The target was the flagellar protein FliJ from Lachnospiraceae. Its binding site lay along two helical stretches and a loop near the N-terminus, where hydrophobic side chains were flanked by polar and basic ones.

Target sequence: MKQFRFGLDTVLDYKMQTLEHLRTEHAAINRKVVRQEEEVIRAHSSLSGYEDAFDRTKGAGALIEHYRLYDMCIERMGKILEEQEKRLEDLREKEECKKKEVVEAKIDTSKFEKLKDRRQTAYNKELMRAEERFSEEFVIRSAVLNRSQNRG

Starting sequence of the 80-residue minibinder: SVIDDKIEIIIQQADTVPAYIDAKKYADAIKLIKIALPLAAKVIKEAAGSDAPDRDDKLELLNLFQDFFKQAYKKFKGLQ

Here is the predicted structure of the unmutated complex.
């Protein structure tokens, strides 16, 4: 009991630093997810725009060479979109794993915080008891000294 | 008591491990953890058999330190 606070403070500080490091890593991954979401939206918009343009050209009686070029471009753009979506999925998986690490570290840190609080409360209660005993001994001693007692 | 003395040793070990990690002395940290884990396990068994009124508090503290040592070992064993 005498040095619990010293050991708990050092380990708790270490765990708080670990938690903050994990939170920083999660924020960095989250920024990558947001940027990749924007890339997927741009790739999807580009593909959709080109498909719409191709459909308008078909309605106007496009040449066979135009159909070939459009098909090749649409296939290429589709593959780019698939690659961007795969990158997003991979990033989201990494973000979820890091989020779980943050939650676990937060729970672990909370266990130490709760124990520190209980031990601080127990220490404060022990300190109050010692102060009350000292005060009671002083009052008893003063009452004994102030009385004329013939028990001697 | 003997159990309280052993708990103080474990507290000192728990303080020392973060200091070694901060100094990048991973081999020293691992060596200390290898000493601390058997001692923690032994003291947990001794405290579990105790009738002391603070037994449950001591067990909770010892389990948290044991978990800390296990986590630190796992994280830093490859960095020696």

Initially, binder helix 1 met target Gly7, Thr10 and Tyr14, while helix 3 covered a hydrophobic surface including target Leu8, Val11, Phe112 and Leu115. All structures and changes in binding described here were predicted by computation, not measured.

## Trial 1: Position 65

The binder mutation Phe65→Lys was predicted to be damaging and was not kept. Phenylalanine had rested against target Leu8, where a charged side chain would probably be unwelcome. The lysine could not be placed reliably, however, so this explanation remained tentative.

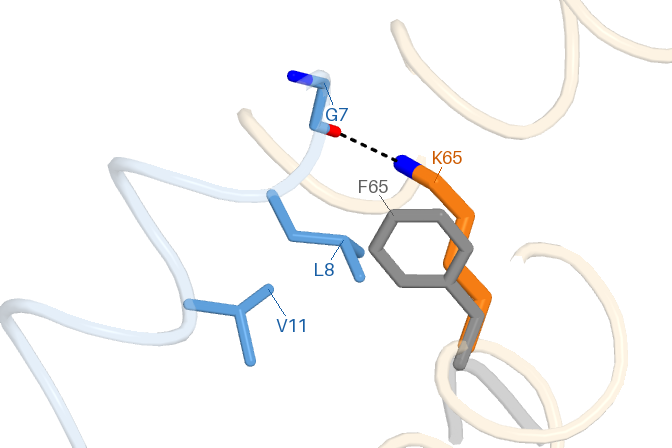
Phe65→Lys, with the old side chain in gray, the new one in orange and target Gly7, Leu8 and Val11 in blue. Here and below, any dashes link polar atoms that lie close in one sampled model; the text follows the consensus of the predictions, so the two can differ.

## Trial 2: Position 61

Leu61→Thr was expected to enhance affinity greatly, and the variant became the best design so far. Leucine had contacted target Leu8 and Leu115, whereas threonine kept only Leu115. Elsewhere, binder Glu8 gained a salt bridge to target Arg119 and binder Asp15 added contacts with target Gly7 and the Thr10 backbone, although binder Gln71 lost its hydrogen bond to target Lys15. A polar residue here may have let the helices settle more favorably.

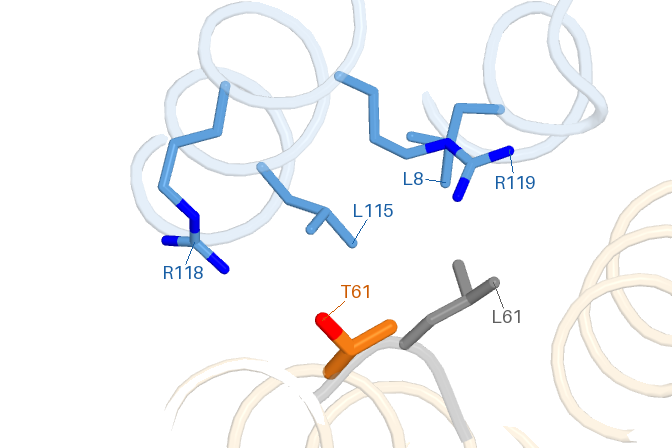
Leu61→Thr beside target Leu8, Leu115, Arg118 and Arg119.

## Trial 3: Position 15

With Asp15→Leu, predicted affinity was much lower, so aspartate stayed. It had formed hydrogen bonds with target Thr10, including its backbone, and with the backbone of target Val11. Leucine, whose side chain cannot make such bonds, touched only target Gly7. Leaving those polar groups without a partner probably accounted for the penalty.

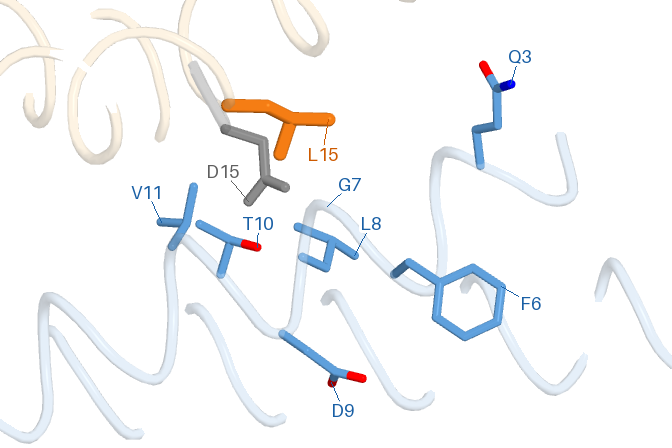
Asp15→Leu with the target segment from Phe6 to Val11.

## Trial 4: Position 15

Asp15→Asn was predicted to be tolerated, but offered no gain and was not adopted. Like aspartate, asparagine lay against target Thr10 and hydrogen-bonded to the target backbone, now at Gly7 and Val11. Together with the leucine result, this suggested that a small polar group mattered more than a negative charge.

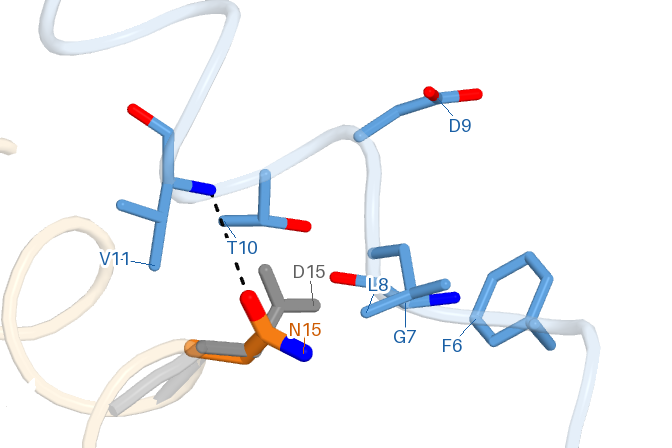
Asp15→Asn near target Gly7, Thr10 and Val11.

## Trial 5: Position 65

Phe65→Trp was expected to reduce affinity sharply and was discarded. In the best design so far, phenylalanine reached target Leu8, Phe112 and Leu115, but tryptophan met only Leu8. Binder Asp15 also lost its contact with target Gly7 and its bond to the Thr10 backbone. The larger ring may have fitted poorly and shifted the interface, at a cost that new contacts elsewhere did not offset.

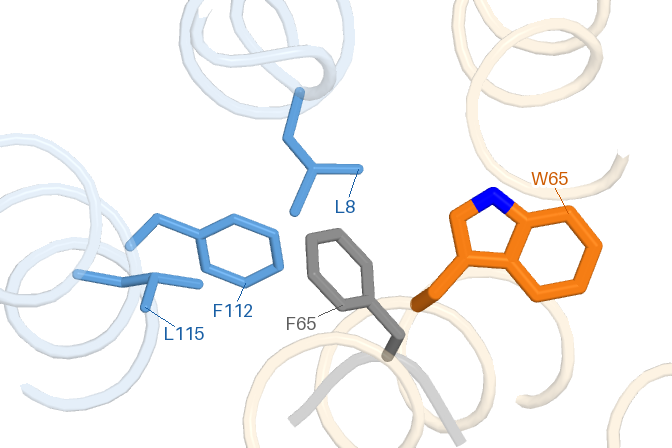
Phe65→Trp among target Leu8, Phe112 and Leu115.

## Trial 6: Positions 18 and 22

Pro18→Ile/Asp22→Lys was predicted to be advantageous, and both mutations were carried forward. Isoleucine covered target Thr10, Val11 and Tyr14, as proline had. Lysine grazed target Tyr14 and Gln17, whereas aspartate had made no lasting contact. Target Arg119 exchanged its salt bridge with binder Glu8 for one with binder Asp57 and gained a hydrogen bond to binder Thr61. Removing proline may have steadied helix 1, but the benefit could not be assigned to either mutation alone.

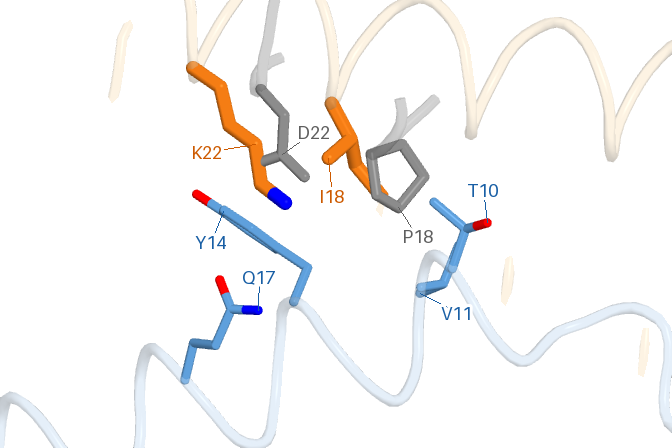
Pro18→Ile/Asp22→Lys opposite target Thr10, Val11, Tyr14 and Gln17.

## Trial 7: Positions 11 and 14

Predicted affinity was far lower with Ile11→Pro/Ala14→Ile, and neither mutation was retained. Binder Ile11 had lightly touched target Gly7 and Leu8, while proline brushed only Gly7. The new Ile14 pressed against target Val11, which alanine had scarcely reached. Proline may have disrupted the helix, or isoleucine may have crowded the interface; the trial did not separate these possibilities.

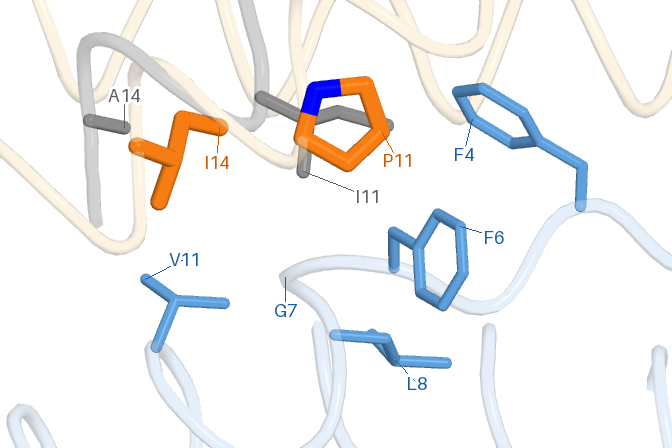
Ile11→Pro/Ala14→Ile alongside target Gly7, Leu8 and Val11.

## Trial 8: Position 9

Ile9→Glu left predicted affinity essentially unchanged and was not kept. Neither side chain engaged the target consistently, which probably explained why this helix 1 position accepted a charge in place of a hydrophobic group.

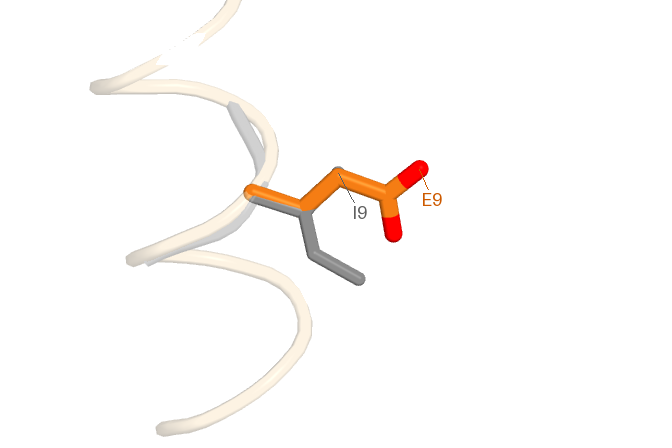
Ile9→Glu, with no target residue near enough to be shown.

## Trial 9: Position 75

Lys75→Tyr was expected to reduce affinity, and lysine remained. Its glancing contact with target Thr18 disappeared with tyrosine, which found no stable partner. Binder Thr61 and Phe68 also lost their packing against target Leu8 and Val11, respectively, so the cost may have arisen indirectly along helix 3.

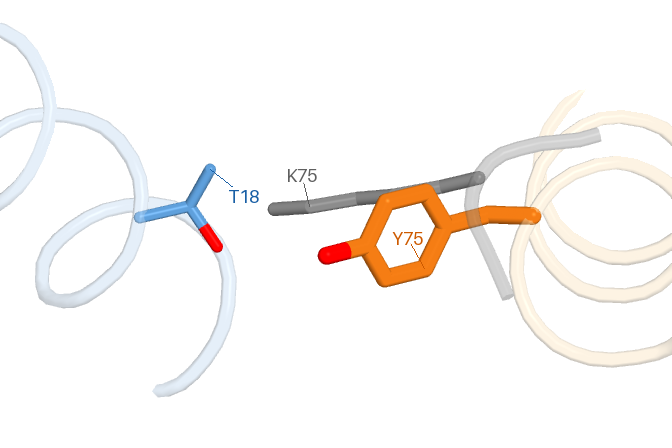
Lys75→Tyr near target Thr18.

## Trial 10: Position 22

Lys22→Leu was predicted to be neutral and was not adopted. Leucine settled against target Tyr14, whereas lysine had only skimmed Tyr14 and Gln17. Although a hydrophobic side chain suits an aromatic neighbor, the added contact brought no evident benefit.

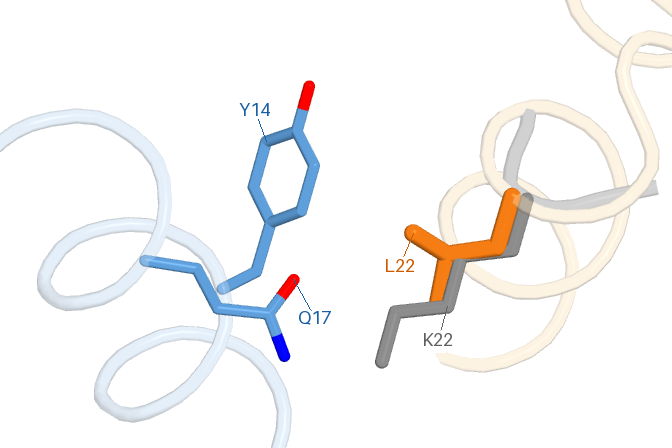
Lys22→Leu beside target Tyr14 and Gln17.

## Trial 11: Positions 2 and 24

After Val2→Asp/Lys24→Gly, predicted affinity was about the same, and the best design so far stood. Binder position 2 lay at the start of helix 1 and position 24 in a loop. Neither had a persistent contact with the target before or after mutation.

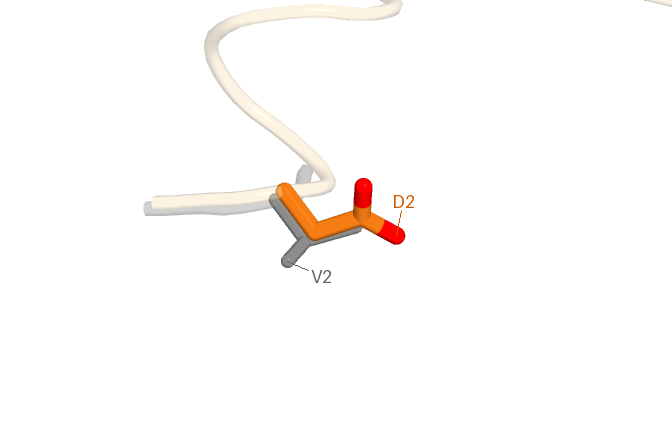
Val2→Asp, with no target residue close enough to appear.

## Trial 12: Position 65

Phe65→Leu gave higher predicted affinity and was carried forward. Phenylalanine had contacted target Leu8 and Val11 in this background, and leucine retained only Leu8. However, binder Ile11 now packed against target Leu8, and binder Phe68 against target Lys15. Taken with the lysine and tryptophan results, this suggested that a moderately sized hydrophobic residue suited the position, perhaps by letting its neighbors approach the target.

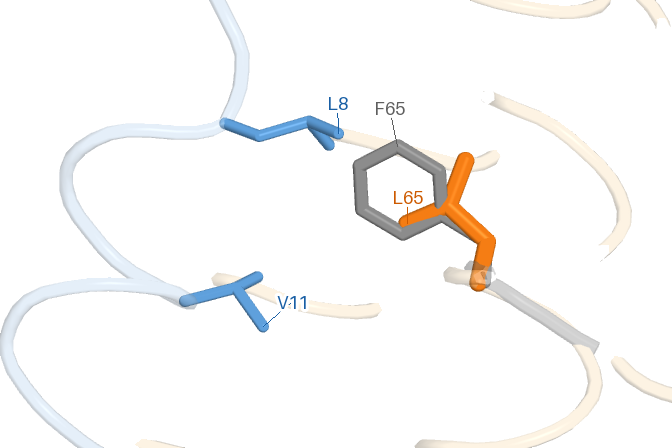
Phe65→Leu next to target Leu8 and Val11.

## Trial 13: Position 18

Ile18→Val was predicted to be tolerated without advantage, so isoleucine stayed. Both side chains lay against target Thr10, Val11 and Tyr14. Valine is likewise branched and hydrophobic, and apparently covered this patch adequately despite being one carbon smaller.

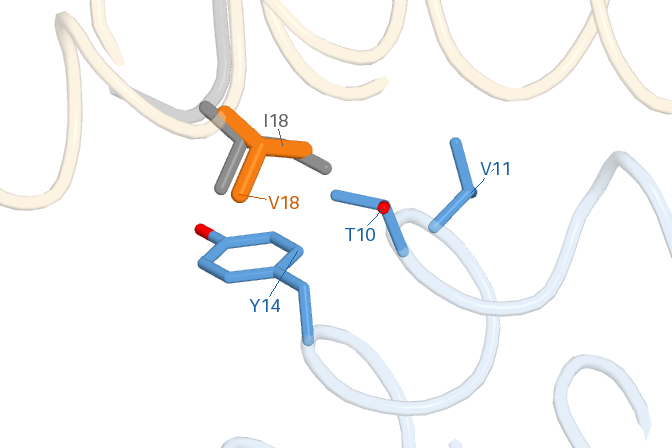
Ile18→Val facing target Thr10, Val11 and Tyr14.

## Trial 14: Position 61

Thr61→Gln was expected to have little effect on affinity and was not retained. Glutamine reproduced both the packing of threonine against target Leu8 and its hydrogen bond to target Arg119. Because two polar residues of different lengths performed alike, the earlier gain over leucine seemed more likely to reflect polarity than small size.

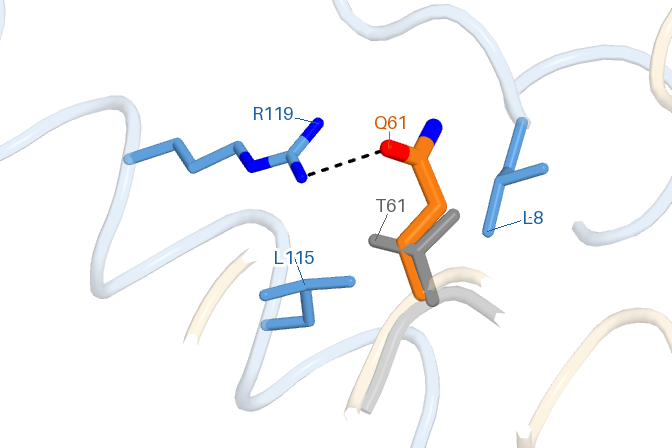
Thr61→Gln with target Leu8, Leu115 and Arg119.

## Trial 15: Position 15

Asp15→Asn, now made in the design containing Leu65, again left predicted affinity about level and was not kept. Either residue rested on target Thr10, this time without the earlier hydrogen bonds. Contacts gained elsewhere, including a salt bridge from binder Glu8 to target Arg5, yielded no net benefit. The charge at binder position 15 again appeared dispensable.

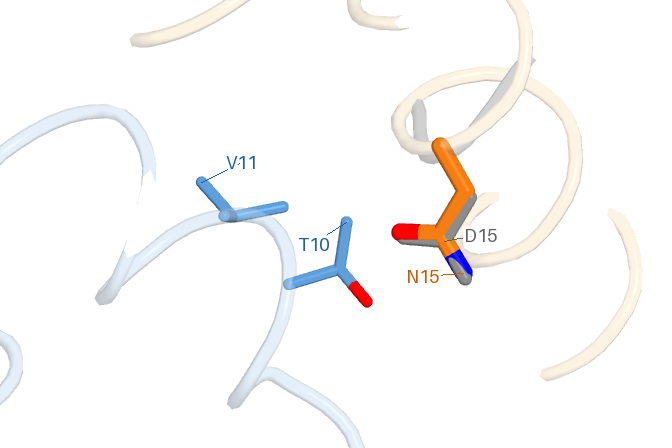
Asp15→Asn beside target Thr10 and Val11.

## Trial 16: Position 22

Lys22→Asn made no appreciable difference to predicted affinity, and lysine was kept. Asparagine gave up the faint contacts with target Tyr14 and Gln17, and binder Leu64 lost its packing against target Leu115. With lysine, leucine and asparagine all faring similarly, position 22 appeared to contribute little through direct contact.

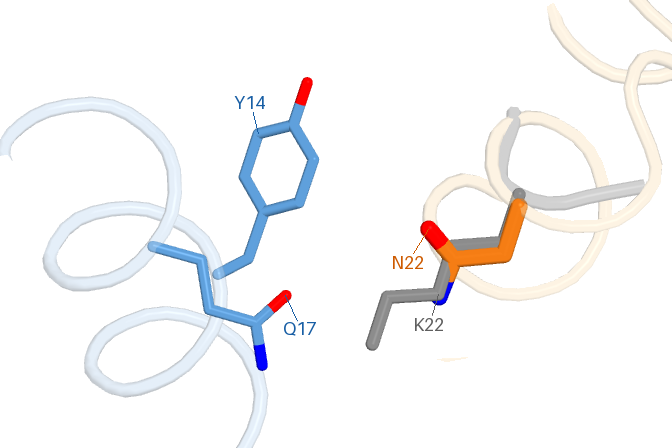
Lys22→Asn near target Tyr14 and Gln17.

## Trial 17: Positions 22 and 68

Lys22→Leu/Phe68→Gln was predicted to be tolerated but did not displace the best design so far. Leucine again made fuller contact with target Tyr14 than lysine had. At binder position 68, glutamine lost the contact with target Tyr14, preserved those with Val11 and Lys15, and added a hydrogen bond to Lys15. Binder Gln71 also bonded to target Asp108. Since Lys22→Leu had earlier been neutral alone, these polar contacts may have compensated for the missing ring.

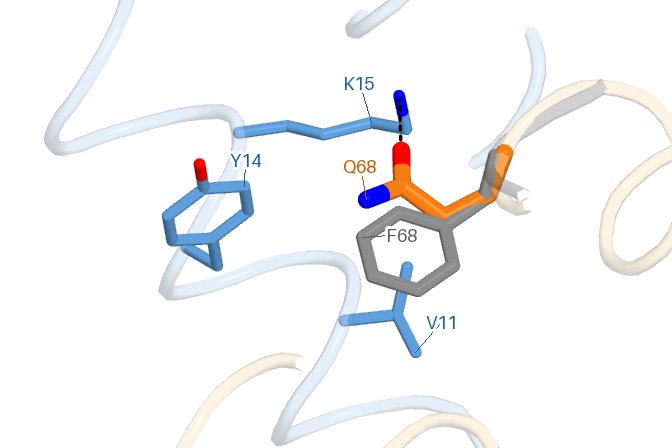
Phe68→Gln among target Val11, Tyr14 and Lys15.

## Trial 18: Position 11

With Ile11→Val, predicted affinity was comparable, and the mutation was not adopted. Valine maintained the packing of isoleucine against target Leu8, while binder Lys22 gained a hydrogen bond to target Gln17. The shorter hydrophobic side chain seemed sufficient to reach the target loop.

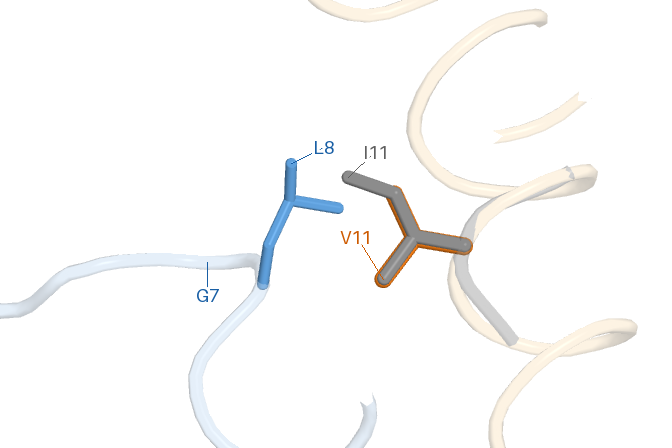
Ile11→Val next to target Gly7 and Leu8.

## The final design

The best design overall came from trial 12 and carried Pro18→Ile/Asp22→Lys/Leu61→Thr/Phe65→Leu. Its predicted affinity was far higher than that of the starting design, and its interface was modelled with confidence.

Final sequence: SVIDDKIEIIIQQADTVIAYIKAKKYADAIKLIKIALPLAAKVIKEAAGSDAPDRDDKLETLNLLQDFFKQAYKKFKGLQ

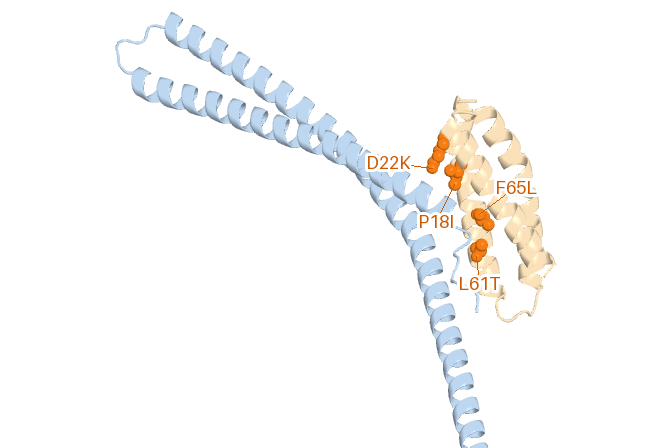
The final complex, with the target in pale blue, the binder in pale orange and side chains that differ from the start as orange spheres.

The predictions favored a hydrophobic center shared between two binder helices. On helix 1, isoleucine or valine served at position 11, against target Leu8, and at position 18, against target Thr10, Val11 and Tyr14. On helix 3, leucine was preferred at position 65, against target Leu8, while position 68 accepted phenylalanine or, in a paired mutation, glutamine beside target Val11 and Lys15. Binder Ile21 covered target Tyr14, and binder Leu64 met target Lys111, Phe112 and Leu115, although neither was varied.

Around this center, the predictions favored polar binder residues: aspartate or asparagine at position 15, beside target Thr10, and threonine or glutamine at position 61, within reach of target Arg119. Binder Asp57 and Glu60 formed salt bridges with target Arg119 and Arg118, respectively, and binder Gln71 hydrogen-bonded to target Lys15, but no alternatives were tested. Binder positions 2, 9, 22 and 24 appeared permissive. For predicted affinity, the choices to avoid were leucine at 15 or 61, lysine or tryptophan at 65, tyrosine at 75, and proline at 11 combined with isoleucine at 14.